The starting design is a 66-residue helical minibinder that sits against a largely helical surface of its target, a DUF433 domain-containing protein from Cyanophyceae.

Target sequence: MSQAVVNIGSLITTSPDLQSGRPIIAGTGTSVRRIVTLYKQGDSADKIVADKPYLTLAQVHAALAYYYANQQIIDQDLEAEATEYERLASQLS

Starting design: PTPEETIRQVEEFIENGTNLAVALIYLQQLRREGVDVKGVARRAARRMDQLDIGFFAEAKALELIQ

Folding the sequences together gives this model.
Amino acid sequence: MSQAVVNIGSLITTSPDLQSGRPIIAGTGTSVRRIVTLYKQGDSADKIVADKPYLTLAQVHAALAYYYANQQIIDQDLEAEATEYERLASQLS
Amino acid sequence: PTPEETIRQVEEFIENGTNLAVALIYLQQLRREGVDVKGVARRAARRMDQLDIGFFAEAKALELIQ
């Protein structure tokens, strides 16, 4: 990979064998959903990298760019978890 | 079950990465009963981040730490 320009799109990958087809940062176990969750909690990209030093700023920003390009699908996926939590909370009370 | 038994079950769920919503619902109930759950909640949030799962449950754990 010497001399090659990094393809930003290659930083994010999907596969049916990885997190049920959900996007992850290629070569890591870190999902786009994780990055989005941290970002929405107020963590900057710099803080995310400080806490997860195996990631680069390019990878974190690629995950955020991927999110904004696919925001509706990813937001719906995250909202489904909130809905299921509330269903269980009602059922267990 | 006693609070101690409930905490043990919660810790088992968190360690295995299963039943995360139930685990956090139990912690919220214990907190309402006056049990100090901050340590368990902190460990739960760390474990879910490590496993890259439980995105809404993690948010609930972080609320319990405050």
């Amino acid at each position: 990979m010497s001399q090659a320009v990094v393809n930003i799109g290659s930083l994010i990958t999907t596969s049916p064998d990885l997190q049920s087809g959900r996007p992850i940062i290629a070569g890591t176990g870190t999902s786009v959903r994780r990055i989005v969750t941290l970002y929405k909690q107020g963590d900057s990209a710099d803080k995310i990298v400080a806490d997860k030093p195996y990631l680069t700023l390019a990878q974190v920003h690629a995950a955020l760019a991927y999110y904004y390009a696919n925001q509706q699908i990813i937001d719906q996926d995250l909202e489904a978890e909130a809905t299921e939590y509330e269903r269980l909370a009602s059922q267990l009370s | 079950p006693t609070p101690e038994e409930t905490i043990r079950q919660v810790e088992e769920f968190i360690e295995n990465g299963t039943n995360l919503a139930v685990a956090l619902i139990y912690l919220q109930q214990l907190r309402r009963e006056g049990v100090d759950v901050k340590g368990v909640a902190r460990r739960a949030a760390r474990r879910m981040d490590q496993l890259d799962i439980g995105f809404f449950a993690e948010a609930k754990a972080l609320e319990l730490i405050q």

All structures and binding effects here are computed, not measured, and may be mistaken.

The binder's helix 2 lies along target residues Y85, L88, A89 and L92. Its helix 3 and the following loop bring acidic side chains to target R34 and K52, while helix 4 reaches both regions. Each candidate makes substitutions in the incumbent, the best binder design so far.

## Position 25

Problem: What does I25->V, removing one carbon in helix 2, do?

Solution: Predicted binding is much weaker. Binder I25 nestles against target Y85, L88, A89 and L92, whereas the valine candidate cannot be placed with confidence. This hydrophobic patch probably needs isoleucine's reach, and I25 stays.

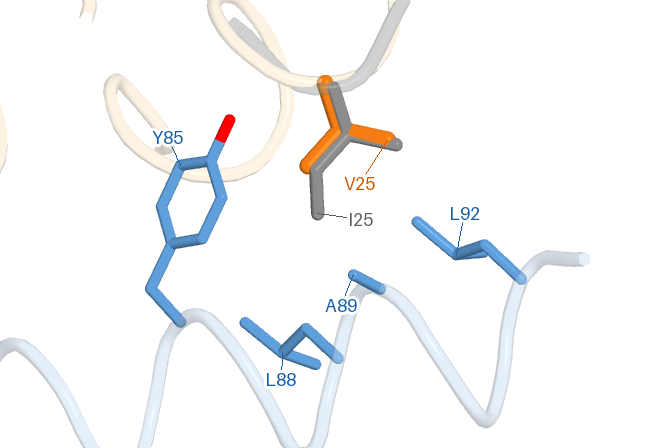
I25->V is overlaid on the earlier pose, with the old side chain gray, the new one orange and target Y85, L88, A89 and L92 blue. The close-ups each come from a single predicted structure, whose polar contacts are dashed; the description keeps to bonds found in a majority of the models.

## Position 55

Problem: How does F55->R in helix 4 fare?

Solution: It brings a large predicted loss and is dropped. Binder F55 rests against target R33, R34, L78 and E81. With arginine no reliable pose emerges, plausibly because a positive charge replaces a nonpolar ring beside the target's own arginines.

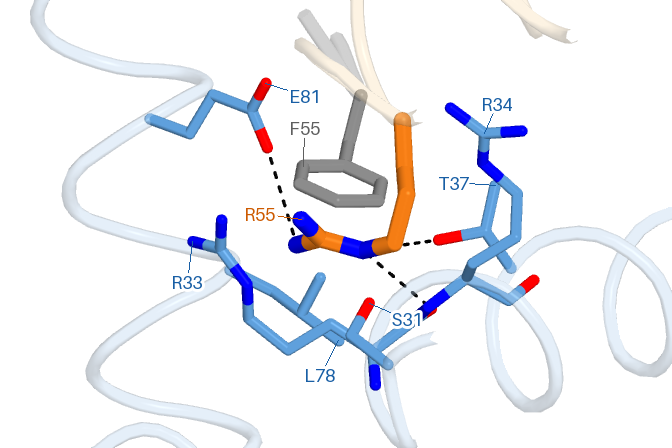
F55->R is shown with target R33, R34, L78 and E81.

## Positions 29 and 56

Problem: What follows from Q29->M in helix 2 with F56->K in helix 4?

Solution: This candidate is expected to be a much weaker binder, so neither substitution is kept. Binder Q29 only grazes target L92, while binder F56 covers target E81, A82 and Y85. The new pose is uncertain. Losing the ring seems the likelier cause, but the pair does not isolate it.

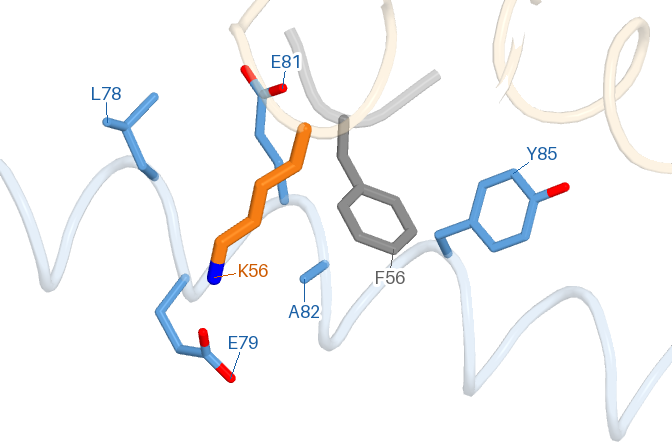
F56->K is overlaid on the earlier pose near target E81, A82 and Y85.

## Positions 53 and 55

Problem: Suppose I53->T in the loop accompanies F55->I. What happens?

Solution: The pair is expected to hurt badly, and the incumbent stands. Binder I53 hydrogen-bonds to target R34 through its backbone, which threonine could also do, yet the candidate has no dependable placement. Branched isoleucine may replace the flat ring of binder F55 poorly, though either substitution could be responsible.

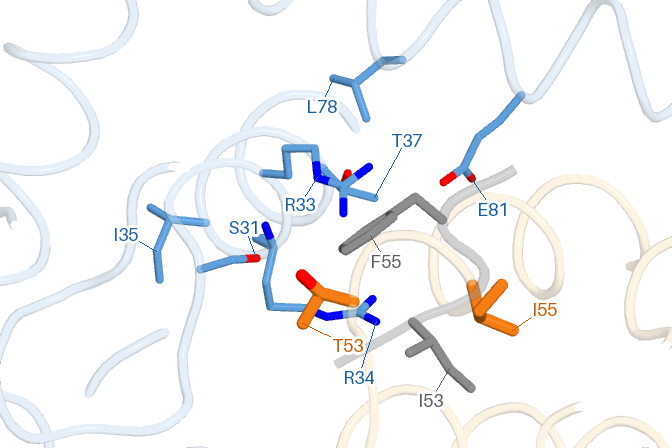
F55->I and I53->T are overlaid on the earlier pose near target R33, R34, L78 and E81.

## Positions 22 and 62

Problem: What about two tyrosines, V22->Y in helix 2 and L62->Y in helix 4?

Solution: The predicted loss is large, and both are discarded. Binder V22 leans on target L92, and binder L62 brushes target Q41. The tyrosines leave the pose in doubt, perhaps because a bulky ring crowds one site or both.

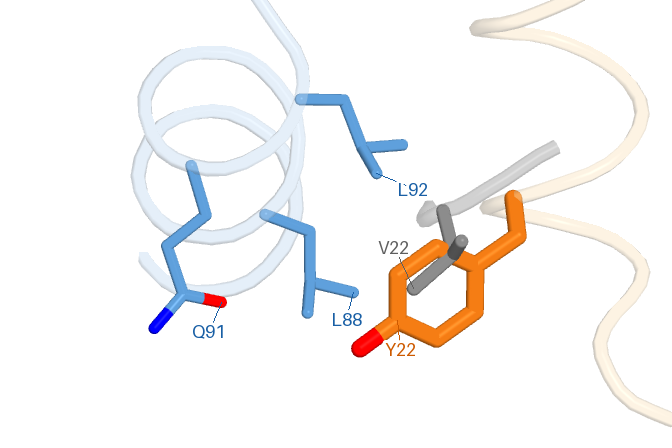
V22->Y is shown with target L88, Q91 and L92.

## Position 49

Problem: D49->E lengthens a helix 3 side chain but keeps its charge. Does that matter?

Solution: Yes, predicted binding is weaker, so aspartate stays. Binder D49 forms salt bridges with target R34 and K52, while glutamate yields no trustworthy pose. The carboxylate's position apparently matters along with its charge.

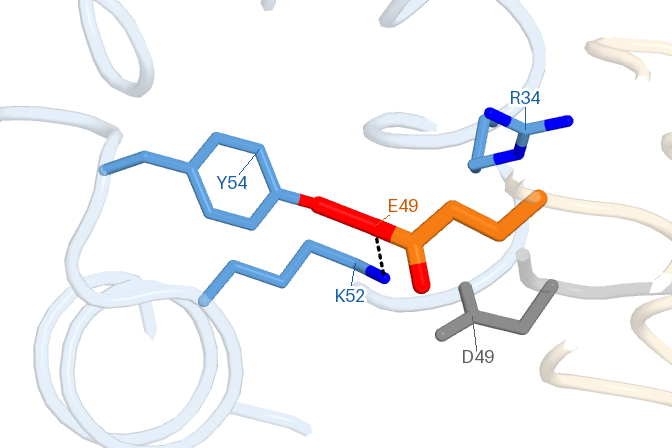
D49->E is shown with target R34, K52 and Y54.

## Position 56

Problem: What does adding a hydroxyl through F56->Y do?

Solution: Predicted binding is much stronger, and this candidate becomes the incumbent. The ring still lies against target E81, A82 and Y85, and the residue adds a hydrogen bond to target E86 and a backbone hydrogen bond with target E81. Tyrosine seems to preserve the packing while reaching a polar partner at its edge.

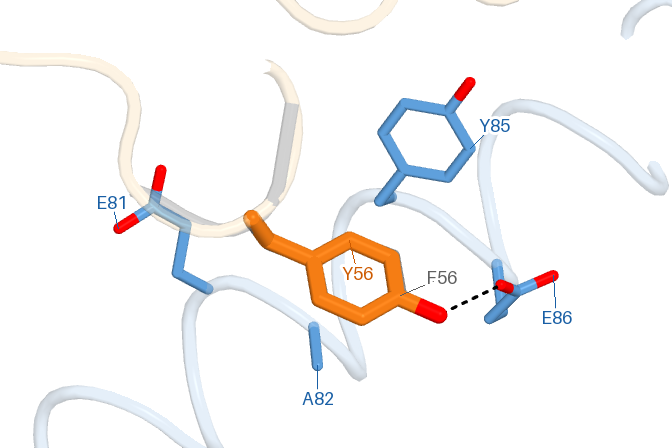
F56->Y is shown with target E81, A82, Y85 and E86.

## Position 21

Problem: How does the design respond to A21->L in helix 2?

Solution: It suffers a large predicted loss, and alanine is retained. Binder A21 sits against target Y85, and the leucine candidate cannot be reliably positioned. A space that suits a methyl group may be too tight for leucine.

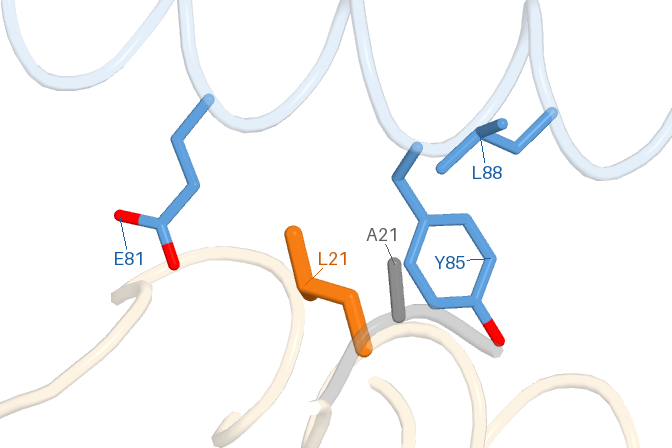
A21->L is overlaid on the earlier pose near target E81, Y85 and L88.

## Position 62

Problem: What comes of putting a charge on helix 4 with L62->K?

Solution: The substitution is expected to help and joins Y56 in the incumbent. Leucine scarcely reaches target Q41, but lysine hydrogen-bonds to it, and binder Y56 now also presses against target E86. A long, flexible donor probably suits the glutamine's amide better than a hydrocarbon does.

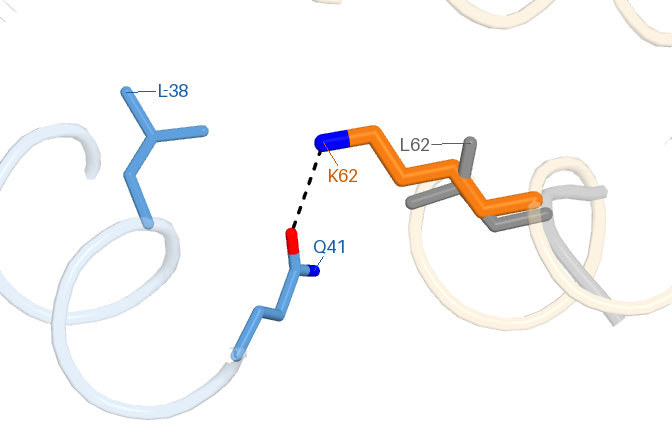
L62->K is shown with target L38 and Q41.

## Positions 24 and 59

Problem: L24->V shortens a side chain in helix 2, and A59->Q lengthens one in helix 4. What is the net effect?

Solution: There is a predicted gain, and both carry forward. Valine keeps leucine's contact with target Y85, and glutamine, like alanine, only skims target Q41. Binder A57 newly meets target Y85, suggesting a closer fit, but neither substitution can be credited alone.

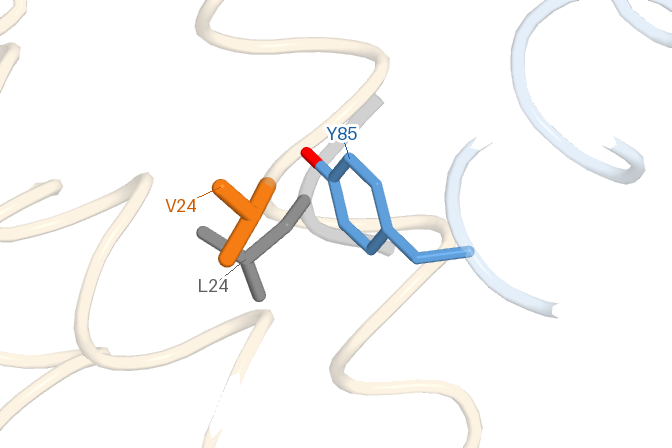
L24->V is shown with target Y85.

## Positions 52 and 58

Problem: What happens when D52->N in the loop and E58->L in helix 4 remove two negative charges?

Solution: Predicted binding is far weaker, so both acids stay. Each forms a salt bridge with target R34, and binder D52 also hydrogen-bonds to target Q19 and S31. Asparagine instead hydrogen-bonds to target R34 and the backbone of target G29, while leucine hardly meets the arginine. Lost charge pairing is a likely cause, with each substitution's share unknown.

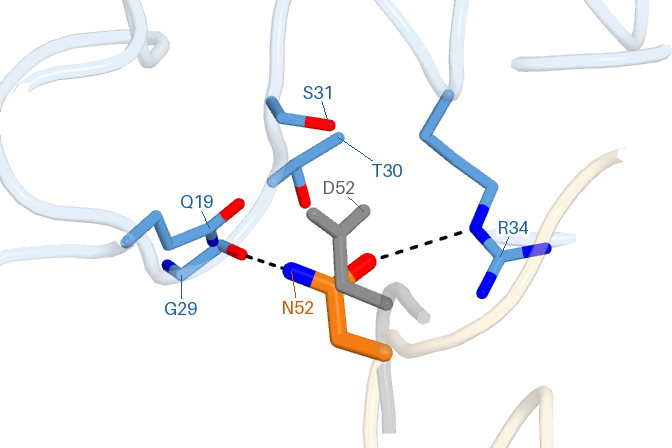
D52->N is shown with target Q19, G29, S31 and R34.

## Position 52

Problem: How does a ring fare in the loop, with D52->Y alone?

Solution: It is expected to hurt greatly and is not adopted. Tyrosine lies against target Q19 and G29, giving up aspartate's polar network. Binder M48 and I53 lose their backbone hydrogen bonds to target R34, binder D49 loses target K52, and binder K62 ends up near the like-charged target R34. The small acid appears to organize this whole region.

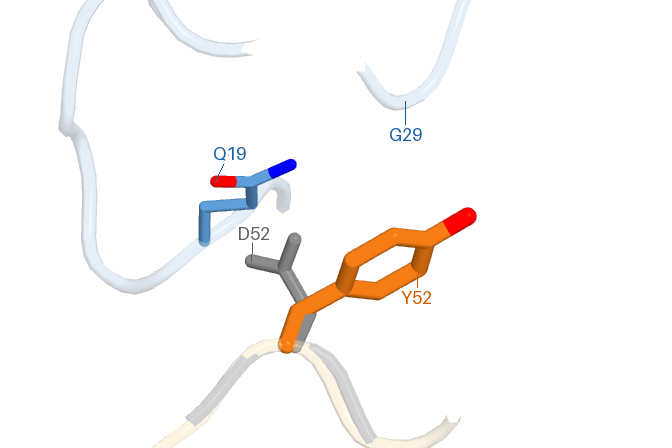
D52->Y is shown near target Q19 and G29, with the old binder overlaid on the new pose.

## Position 56 again

Problem: What does Y56->L, exchanging a ring for a branched chain, do?

Solution: The candidate is expected to be a weaker binder, so tyrosine remains. Leucine still touches target A82 and Y85 and makes a backbone hydrogen bond with target E81, but it loses target E86. Binder V24 and Q28 also stop packing against target Y85, so tyrosine may support neighboring contacts too.

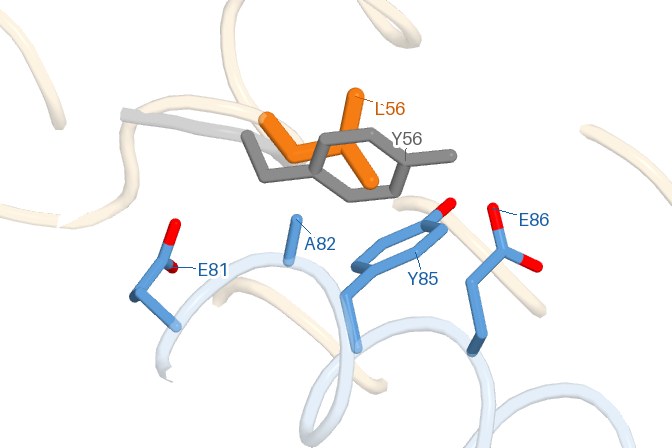
Y56->L is shown with target E81, A82, Y85 and E86.

## Positions 56 and 59

Problem: Where does Y56->F together with Q59->T leave the design?

Solution: Predicted binding is about the same, and the incumbent holds. Phenylalanine keeps target E81, A82 and Y85 but loses the hydrogen bond to target E86, while threonine gains one to target Q41. Binder F55 also picks up target T37. Given tyrosine's earlier advantage, these changes may offset each other, although threonine is not tested alone.

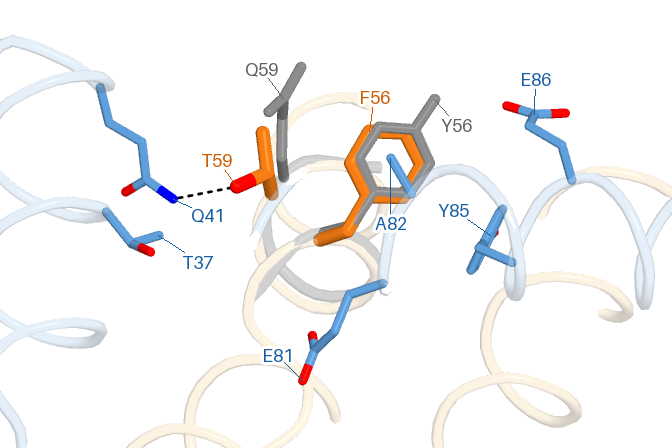
Y56->F and Q59->T are shown with target T37, Q41, Y85 and E86.

## Position 60

Problem: What should we expect from K60->T in helix 4?

Solution: A large predicted loss results, and lysine stays. Both residues contact target Y85, but with threonine, packing disappears between binder D52 and target T30 and between binder Y56 and target E86. Lysine's long chain may help seat the helix, though these modest shifts do not fully explain the loss.

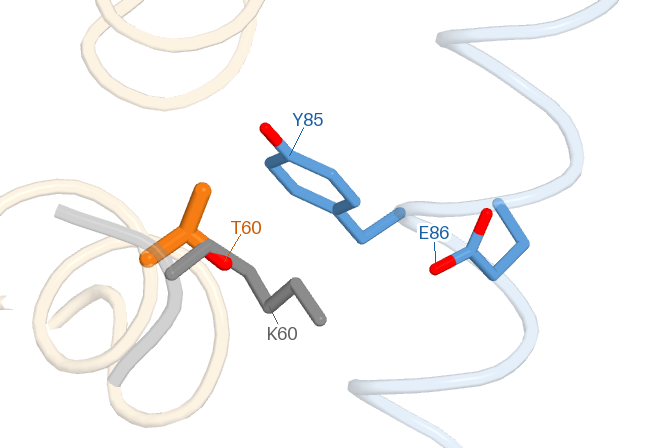
K60->T is shown with target Y85 and E86.

## Position 28

Problem: Does shortening a polar side chain in helix 2 with Q28->S make a difference?

Solution: Predicted binding is essentially unchanged, and the incumbent keeps glutamine. Binder Q28 both hydrogen-bonds to and rests on target Y85, which serine hardly reaches. That interaction apparently adds little, perhaps because water can satisfy the same polar groups.

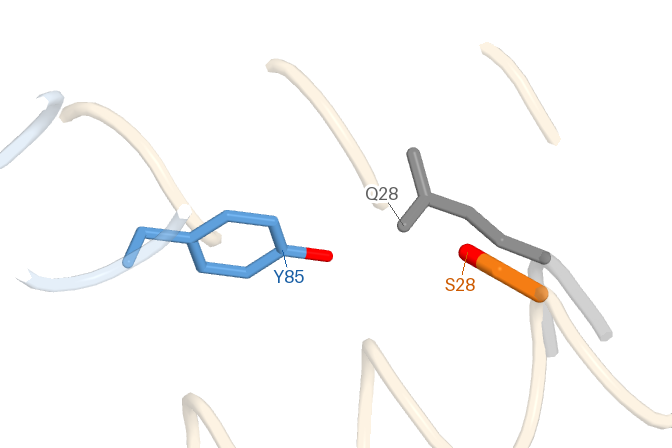
Q28->S is shown with target Y85.

## Positions 28 and 49

Problem: How does the more hydrophobic pairing of Q28->I and D49->Y compare?

Solution: Predicted binding is weaker, and the pair is set aside. Isoleucine makes little contact with target Y85. Tyrosine lies against target R34, L38 and K52 without aspartate's salt bridges, and hydrogen bonds from binder I53 to target R34 and binder K62 to target Q41 vanish. Since binder position 28 tolerates serine, position 49 is the likelier, though unproven, cause.

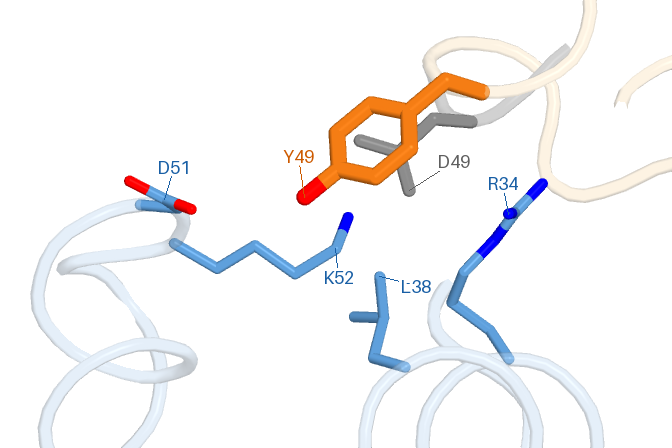
D49->Y is shown with target R34, L38 and K52.

## Position 26

Problem: What is the effect of Y26->L in helix 2?

Solution: There is no appreciable predicted gain or loss, so the incumbent remains. Binder Y26 only just reaches target L92, and leucine has no lasting target contact. The position seems peripheral.

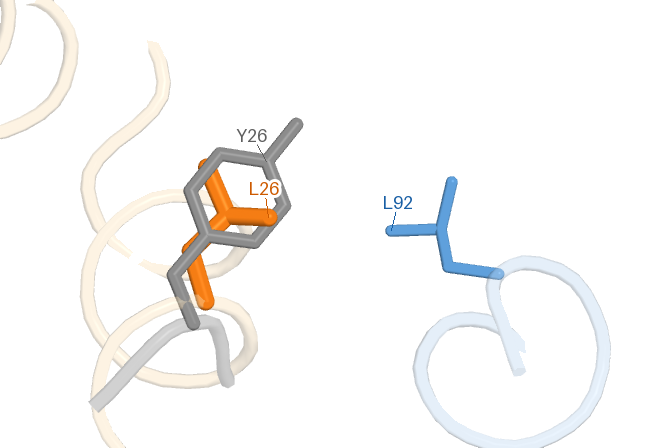
Y26->L is shown with target L92.

## What the target wants

The best design overall carries L24->V, F56->Y, A59->Q and L62->K. Its interface is modelled with confidence, and it is expected to be a much stronger binder than the start.

Final design: PTPEETIRQVEEFIENGTNLAVAVIYLQQLRREGVDVKGVARRAARRMDQLDIGFYAEQKAKELIQ

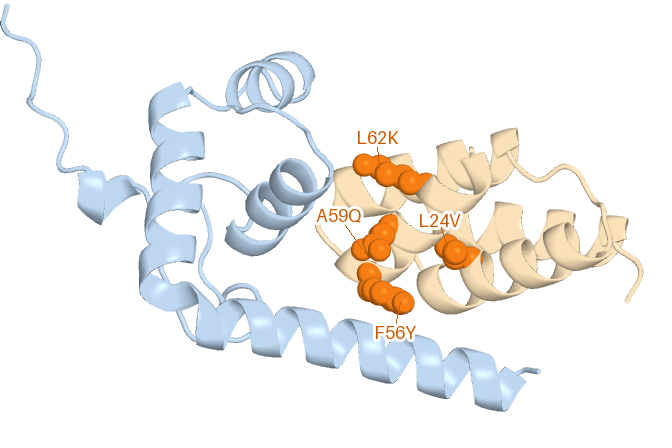
The final complex shows the target in pale blue and the binder in pale orange, with side chains that differ from the start as orange spheres.

Along the target helix bearing Y85 and L92, the predictions favor closely sized nonpolar residues: a small A21, a full-length I25 and, on less direct evidence, V22. In binder helix 4 they favor the F55 ring, a long K60, a Y56 that both packs and hydrogen-bonds to target E86, and a donor such as K62 for target Q41. Binder V24 and Q59 are supported only as a pair, while positions 26 and 28 appear more forgiving.

Around target R34, the predictions favor acids: the binder's short aspartates at 49 and 52, and probably E58. They argue against lengthening or neutralizing those aspartates, putting positive charge at binder position 55 and probably 56, enlarging position 21, or shortening positions 25 and 60.